Q: The starting design is a nanobody against arsenate reductase from Pseudomonadota.

Target sequence: MNTVIYGIPNCDSVKKARSWFESQDLSYTFIDFRKTAPSPLQVGNWIAAVGEKVLLNKRSTTWKNLSDDDRLKAEKGNALALLVAHPTLIKRPVLEHEGATTVGFNATDYATKFGR

Starting nanobody: EVQLVESGGGLVQPGGSLRLSCAASGFRFRFAAMSWVRQAPGKGLEWIGRIYASGNTDYNPSLESLVTISRDNSKNTLYLQMNSLRAEDTATYYCARVNYTLGGLLNLGLDYWGQGTTVTVSS

Computed backbone of the complex, before any changes:
Amino acid sequence: MNTVIYGIPNCDSVKKARSWFESQDLSYTFIDFRKTAPSPLQVGNWIAAVGEKVLLNKRSTTWKNLSDDDRLKAEKGNALALLVAHPTLIKRPVLEHEGATTVGFNATDYATKFGR
Amino acid sequence: EVQLVESGGGLVQPGGSLRLSCAASGFRFRFAAMSWVRQAPGKGLEWIGRIYASGNTDYNPSLESLVTISRDNSKNTLYLQMNSLRAEDTATYYCARVNYTLGGLLNLGLDYWGQGTTVTVSS
């Protein structure tokens, strides 16, 4: 089964996730949000998995620099369009494994998912 | 084909409790977000809440103290637990699948609906 990690390569949590996989000798594909933007269908699936409140990174510089109009759209529950337009708003890493999605890196959670 | 079948409705006295079930088939239930919606006689649709594949929930704030949504992925079943029922909770209750790429005011982003189960709260 394919394992995919999405994010930004310089992000600390993404680096930790990739290092964890390499330390466990586990295969994965890395996809850089800025090089390969996620589709509306992919973002919709991630929202269905974890919820937009979990997926949306309001602590990002991108969030802080949004126009008032864009912030209002996100707060009125239309986060899908915003996250597709600004992938840096997506909390990272996004892990896809056997159809399941998680967001953020936690070594204990990853160990449990992969039987370690 | 996608199918959603609600059950567990009926007559219940004020103050009582009731658990509704929604049997799902024709799609990968464990990966889908699901919602409950109700419609009282002569009224519009009222969103009750949503459960994500993770098990996280979001509720209509006006109903949050009265309802609990849960899921059993091994049985492809969605549940709505209702407590302290009142006459105003009389309604037809629907389960529905969430589609985040689908827009529209009246569908609440819900692409497949069950037929509904009727709950009547009465002495």
């Amino acid at each position: 089964m394919n394992t995919v990690i999405y994010g930004i390569p310089n992000c600390d949590s993404v680096k930790k996730a990739r290092s964890w996989f390499e330390s466990q000798d586990l295969s994965y594909t890395f996809i850089d949000f800025r090089k390969t933007a996620p589709s509306p269908l992919q973002v919709g699936n991630w929202i269905a998995a974890v919820g937009e409140k979990v997926l949306l990174n309001k602590r990002s510089t991108t969030w802080k620099n949004l126009s008032d109009d864009d912030r209002l759209k996100a707060e009125k529950g239309n986060a899908l369009a915003l996250l597709v337009a600004h992938p840096t708003l997506i909390k990272r890493p996004v892990l896809e494994h056997e159809g399941a999605t998680t967001v953020g890196f936690n070594a204990t959670d990853y160990a449990t998912k992969f039987g370690r | 084909e996608v199918q959603l079948v609600e059950s567990g409705g009926g007559l219940v006295q004020p103050g009582g409790s009731l658990r509704l079930s929604c049997a799902a088939s024709g799609f990968r239930f464990r990966f889908a977000a699901m919602s409950w919606v109700r419609q009282a006689p002569g009224k519009g649709l009222e969103w009750i809440g949503r459960i994500y594949a993770s098990g996280n929930t979001d509720y209509n704030p006006s109903l949050e103290s009265l309802v609990t949504i849960s899921r059993d992925n091994s049985k492809n079943t969605l549940y709505l637990q209702m407590n302290s029922l009142r006459a105003e909770d009389t309604a037809t209750y629907y389960c529905a699948r969430v589609n985040y790429t689908l827009g529209g005011l009246l569908n609440l982003g819900l692409d497949y609906w069950g037929q509904g189960t009727t709950v009547t709260v009465s002495s």

How does it sit on the target?

A: It centers on a helical patch around target A48, which meets nanobody A33 in CDR1, Y52 in CDR2 and Y100 in CDR3. Nanobody A53 and S54 form backbone hydrogen bonds with target A48 and A49, and nanobody D58 makes a salt bridge with target K53. Farther out, nanobody F31 and T101 rest against target G99 and P40, respectively. Numbering is sequential along each chain, without an antibody scheme. All structures and binding outcomes here are computed predictions rather than measurements.

Q: Which direction does predicted binding move with S54K and Y100Q in the nanobody?

A: Sharply downward. S54 originally hydrogen-bonds to target A49, while Y100 covers target G44, I47 and A48. The variant has no reliable pose, but lysine may crowd the helix, and polar glutamine may be a poor replacement for a ring on that nonpolar surface.

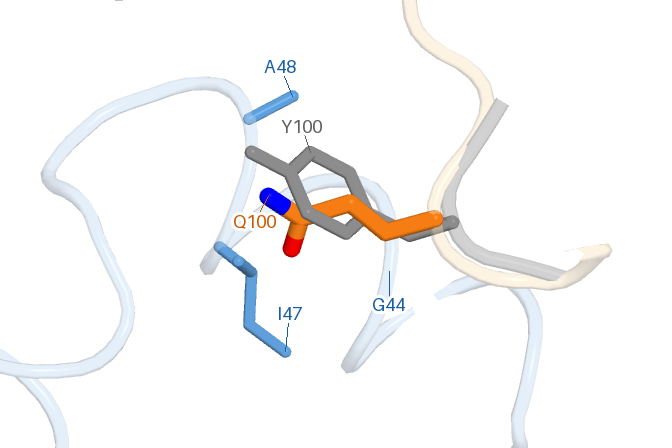
Y100Q, laid onto the earlier design's pose, with the old side chain gray, the new one orange and target G44, I47 and A48 blue. Dashes in these pictures mark polar contacts in a single prediction; the description keeps to bonds found in a majority of the models.

Q: Is modelled binding better after Y100L and T101H, or not?

A: Not. It's worse. The new side chains cannot be placed with confidence. Leucine may cover the helix less fully than tyrosine, or histidine may fit poorly where threonine meets target P40.

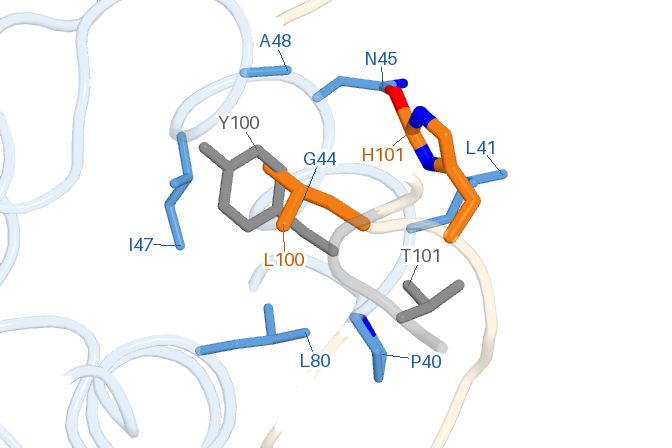
Y100L and T101H with target P40, L41, G44, I47 and A48.

Q: Assess whether the A53L, Y100F variant is likely to gain or lose affinity.

A: It is predicted to lose a great deal. Nanobody A53 bonds backbone to backbone with target A48, so leucine may lack room there. Phenylalanine keeps the ring at position 100 and drops only the hydroxyl. Without a dependable pose, neither substitution can be singled out.

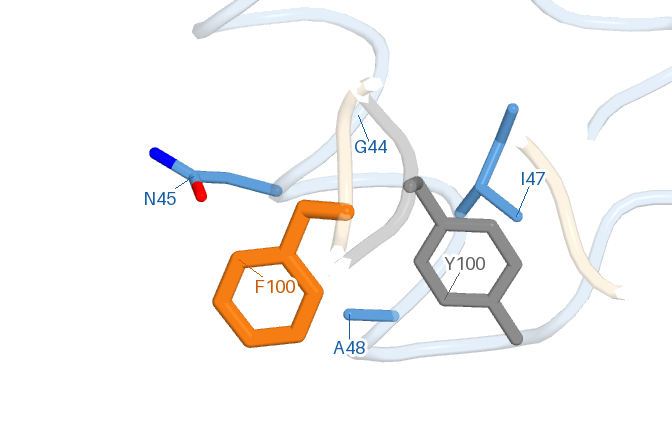
Y100F beside target G44, N45, I47 and A48.

Q: Are F31R and T101L together a gain-of-affinity change?

A: No, predicted affinity is about the same, and the start remains the running best. Arginine takes over the contact with target G99 and leucine the one with target P40, while nanobody Y100 loses touch with target G44. Both substitutions could be neutral, or their effects could cancel.

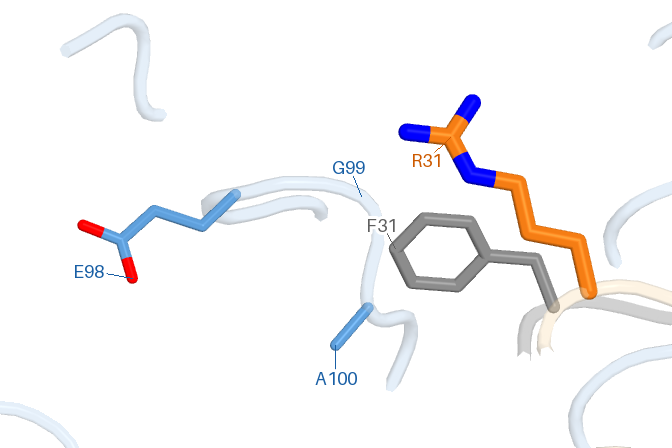
F31R near target E98, G99 and A100.

Q: Is the S54A, G103A variant a weaker or stronger partner?

A: Stronger, by prediction, and it becomes the running best. Nanobody A54 keeps the backbone bond to target A49 but gives up serine's additional hydrogen bond, so the hydroxyl seems dispensable. Position 103 has no steady target contact before or after. Alanine might make CDR3 less flexible than glycine does, but the contacts don't explain the gain.

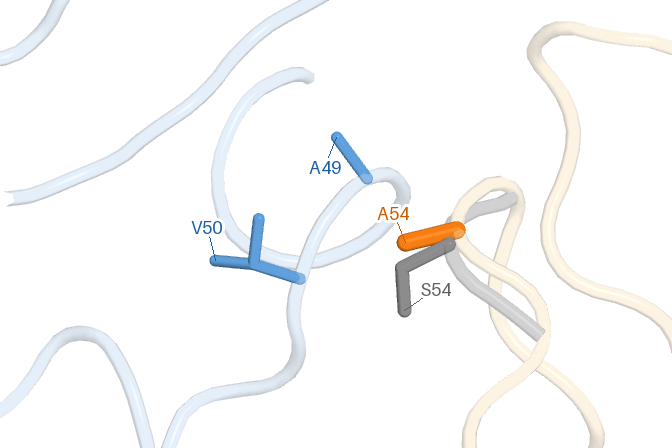
S54A alongside target A49 and V50.

Q: From that design, which way does computed binding move with F31Y and Y52N?

A: Far downward. In the running best, Y52 spans target A48, V50 and G51, and F31 meets target G99. No trustworthy pose emerges for the variant. Short, polar asparagine probably cannot cover what tyrosine does, although the added hydroxyl at position 31 may also matter.

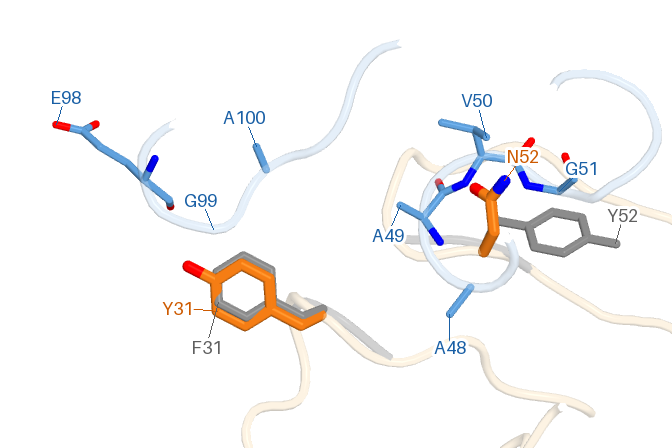
Y52N and F31Y, laid onto the earlier design's pose, with target A48 to G51 and E98 to A100.

Q: Is binding expected to be better after A53V and D58N?

A: No, worse. Valine keeps the backbone bond to target A48 and the contact with A49, and adds packing against A48. Neutral asparagine, however, only grazes target K53, losing the salt bridge. That loss is a plausible cause, and new polar contacts from nanobody R50, Y52 and Y100 to target E52 apparently don't compensate.

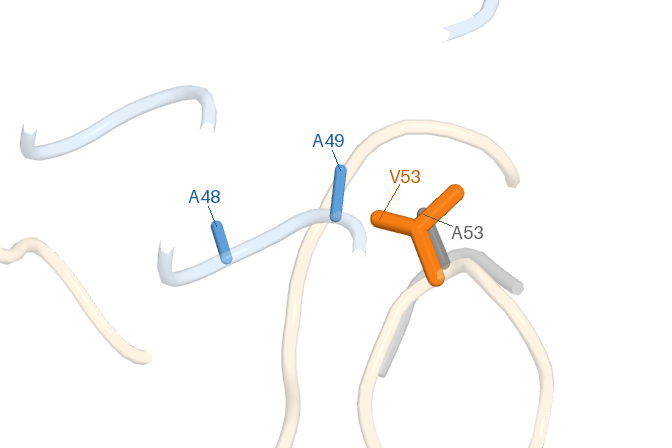
A53V next to target A48 and A49.

Q: Is the N56Y, A103T variant likely to gain or lose affinity?

A: The prediction is a large loss. Nanobody N56 hydrogen-bonds to the backbone of target V50, whereas tyrosine lies against target V50 and V54 without that bond. Extra nonpolar contact may be a poor trade for a well-placed amide. Position 103 still has no steady contact, though threonine could alter the loop's shape.

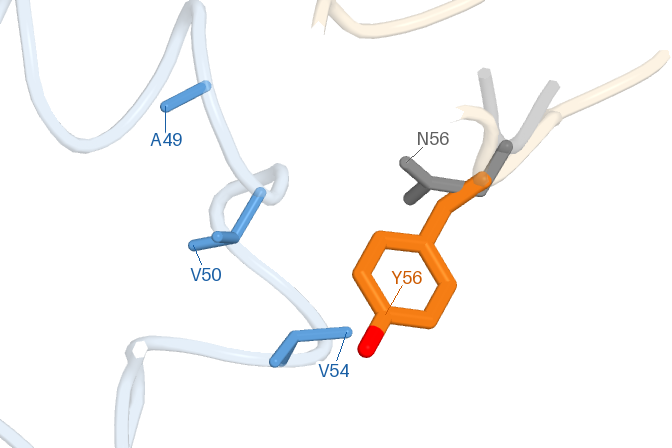
N56Y with target A49, V50 and V54.

Q: On the current running best, are F31R and T101L a gain-of-affinity pair?

A: No, computed affinity is again essentially unchanged. Arginine meets target G99 as phenylalanine does. Threonine only brushes target P40, L41 and L80, while leucine settles against P40 and L41, yet that fuller contact brings no net gain in this pairing.

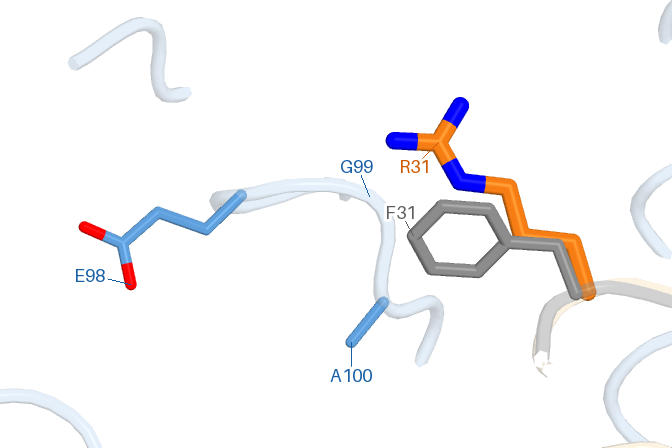
F31R beside target E98, G99 and A100.

Q: Is the F31N, T101L variant a weaker or stronger partner?

A: Apparently neither, as modelled. Leucine again reaches target P40 and L41, but asparagine only skims target A48 and G99, and nanobody Y100 loses its contact with target G44. Better packing at position 101 may offset thinner packing elsewhere.

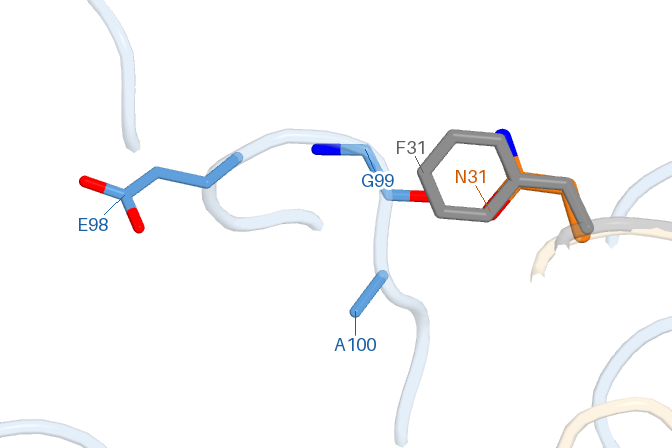
F31N near target E98, G99 and A100.

Q: Which direction does predicted binding take with Y52R and A54D?

A: Steeply downward. The tyrosine ring over target A48, V50 and G51 is removed, and a negative charge arrives at the position bonded to the backbone of target A49. The new pose is uncertain, but burying charges against this uncharged stretch would probably be costly, since they must shed water.

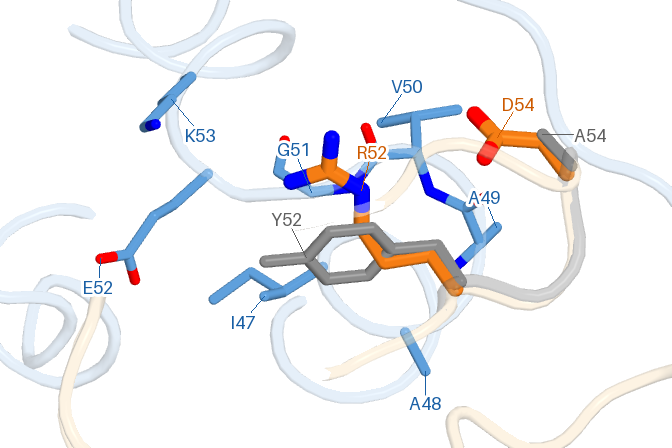
Y52R and A54D, laid onto the earlier design's pose, with target I47 through K53.

Q: Is binding better after T101L and A103L, or not?

A: Better, the prediction says, and both join S54A in the running best. L101 turns threonine's glancing contacts into packing against target P40 and L41, a nonpolar pair suited to leucine. L103 lightly touches target G77 and N78, where alanine has no steady contact. T101L always comes with another substitution, so its share of the gain is unclear.

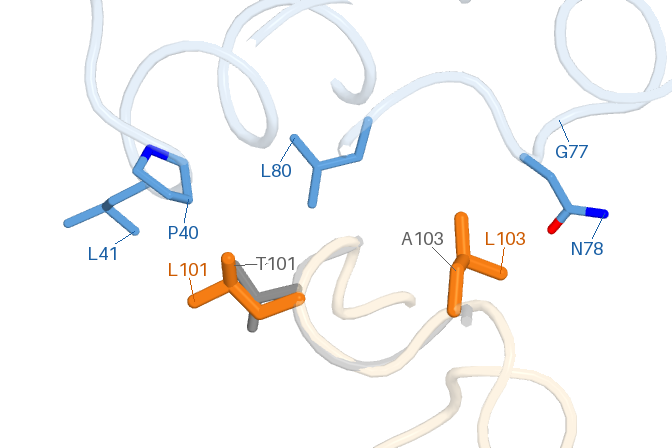
T101L and A103L with target P40, L41, G77, N78 and L80.

Q: Assess whether adding Y100F and L106R is likely to gain or lose affinity.

A: A gain is predicted, and both are carried forward. F100 stays against target I47 and A48, though it loses tyrosine's contact with G44. Position 106 has no steady target contact as leucine or arginine. A ring without a hydroxyl may suit this nonpolar patch, or arginine may help indirectly. The result also hints that A53L is the trouble in the earlier pairing with Y100F.

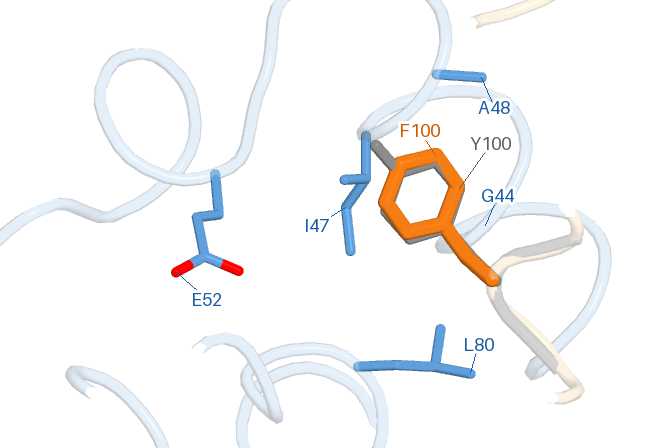
Y100F among target G44, I47, A48, E52 and L80.

Q: Are A33L and L101F gain-of-affinity substitutions?

A: No, together they greatly reduce predicted affinity. In the running best, A33 sits against target A48 and L101 against target P40. Both substitutions add bulk where the surfaces already meet, so crowding is a reasonable guess, with no reliable pose to confirm it.

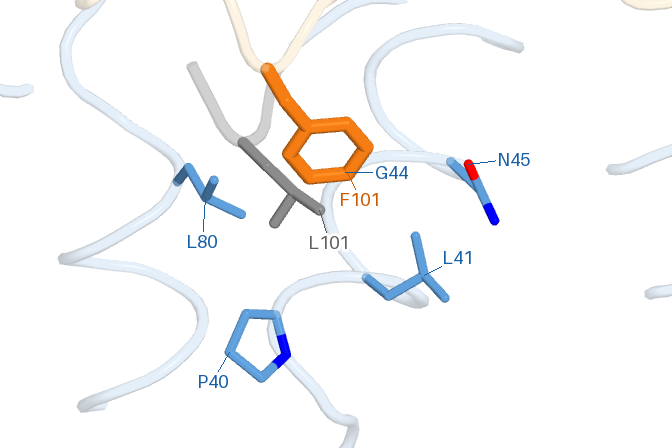
L101F with target P40, L41, G44, N45 and L80.

Q: Is the F31N, F100Y variant a weaker or stronger partner?

A: Weaker, it appears from the prediction. Nanobody F31 lies against target G99 and A100, while asparagine makes only faint contact with target A48 and G99. Either ring at position 100 meets target I47 and A48. The clearer contact loss is at position 31, but the restored hydroxyl could contribute too.

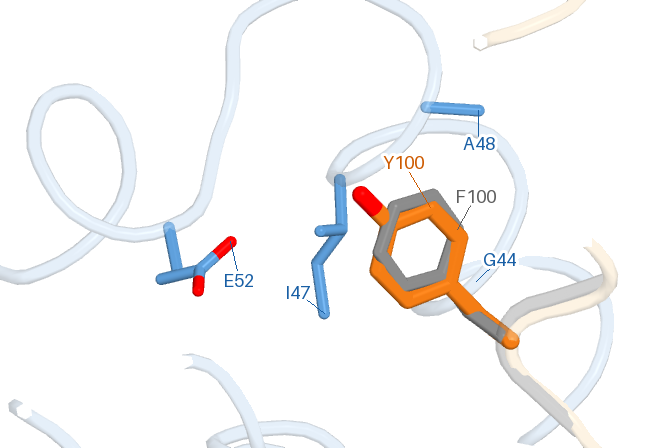
F100Y beside target G44, I47, A48 and E52.

Q: Which way does modelled binding move with F100I and L101I?

A: Downward, by a lot. I100 keeps the contacts with target I47 and A48 and even adds G44. I101 trades leucine's packing against target P40 for light touches on P40, L41 and L80. Isoleucine branches close to the backbone, so it may have an unsuitable shape at one or both positions despite being hydrophobic.

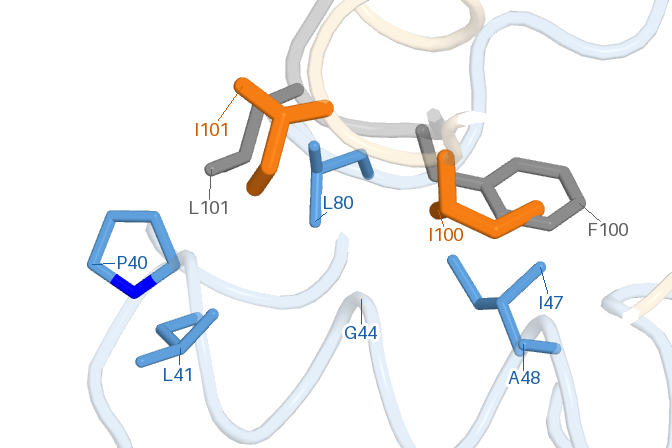
F100I and L101I with target P40, L41, G44, I47, A48 and L80.

Q: Is computed binding better after F31H and G104L, or not?

A: Not. It's worse. Histidine keeps phenylalanine's contact with target G99 but loses target A100. Leucine reaches target L80, where glycine has no steady contact. The smaller, more polar ring may cost more than that adds, or the loop may need glycine's flexibility.

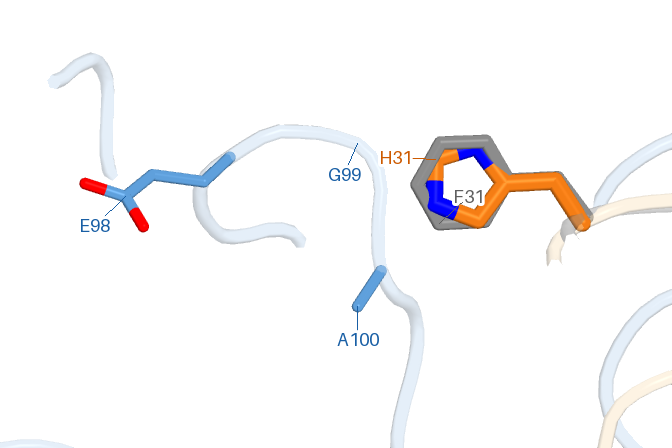
F31H near target E98, G99 and A100.

Q: Assess whether the F31R, G104L variant is likely to gain or lose affinity.

A: It is expected to lose heavily. Arginine touches target G99 and hydrogen-bonds to the backbone of target E98, but loses target A100, and nanobody L104 makes no steady contact. The previous variant shares G104L, so arginine fares worse than histidine in this setting. Since F31R with T101L is about neutral in earlier designs, its cost may depend on the surrounding sequence or be masked there.

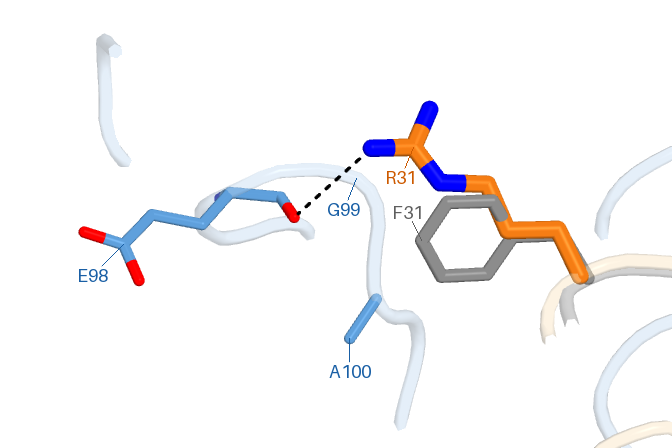
F31R alongside target E98, G99 and A100.

Q: Which design is best overall?

A: The one carrying S54A, Y100F, T101L, G103L and L106R relative to the start. Its predicted binding is far better than the starting design's, and its interface is modelled with confidence.

Its sequence: EVQLVESGGGLVQPGGSLRLSCAASGFRFRFAAMSWVRQAPGKGLEWIGRIYAAGNTDYNPSLESLVTISRDNSKNTLYLQMNSLRAEDTATYYCARVNFLLLGLRNLGLDYWGQGTTVTVSS

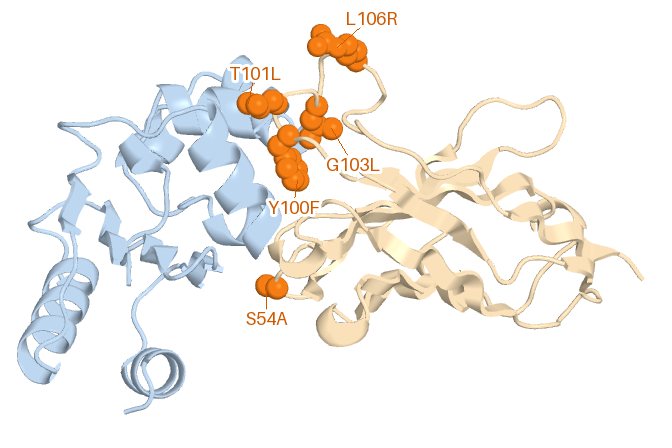
The whole final complex, with the target pale blue, the nanobody pale orange and side chains that differ from the start as orange spheres.

Q: What does this target want from a binder?

A: The predictions favor a close, largely nonpolar fit around target I47 to G51. On the nanobody, that means rings at Y52 and F100, with small side chains at A33, A53 and A54, the latter two bonding through their backbones to target A48 and A49. Specific polar contacts border this patch: nanobody N56 to the backbone of target V50, and nanobody D58 to target K53.

At the edges, they favor nanobody F31 against target G99 and A100, and nanobody L101 against target P40. Nanobody L103 and R106 belong to favorable pairs, but have little or no target contact and no separately established benefit.

They disfavor variants that add bulk at nanobody positions 33 or 53, put charge at 52 or 54, remove the ring at 52 or 100, give up the polar contacts at 56 or 58, or replace G104 with leucine. Because the substitutions come in pairs, each of these single-position preferences remains an inference.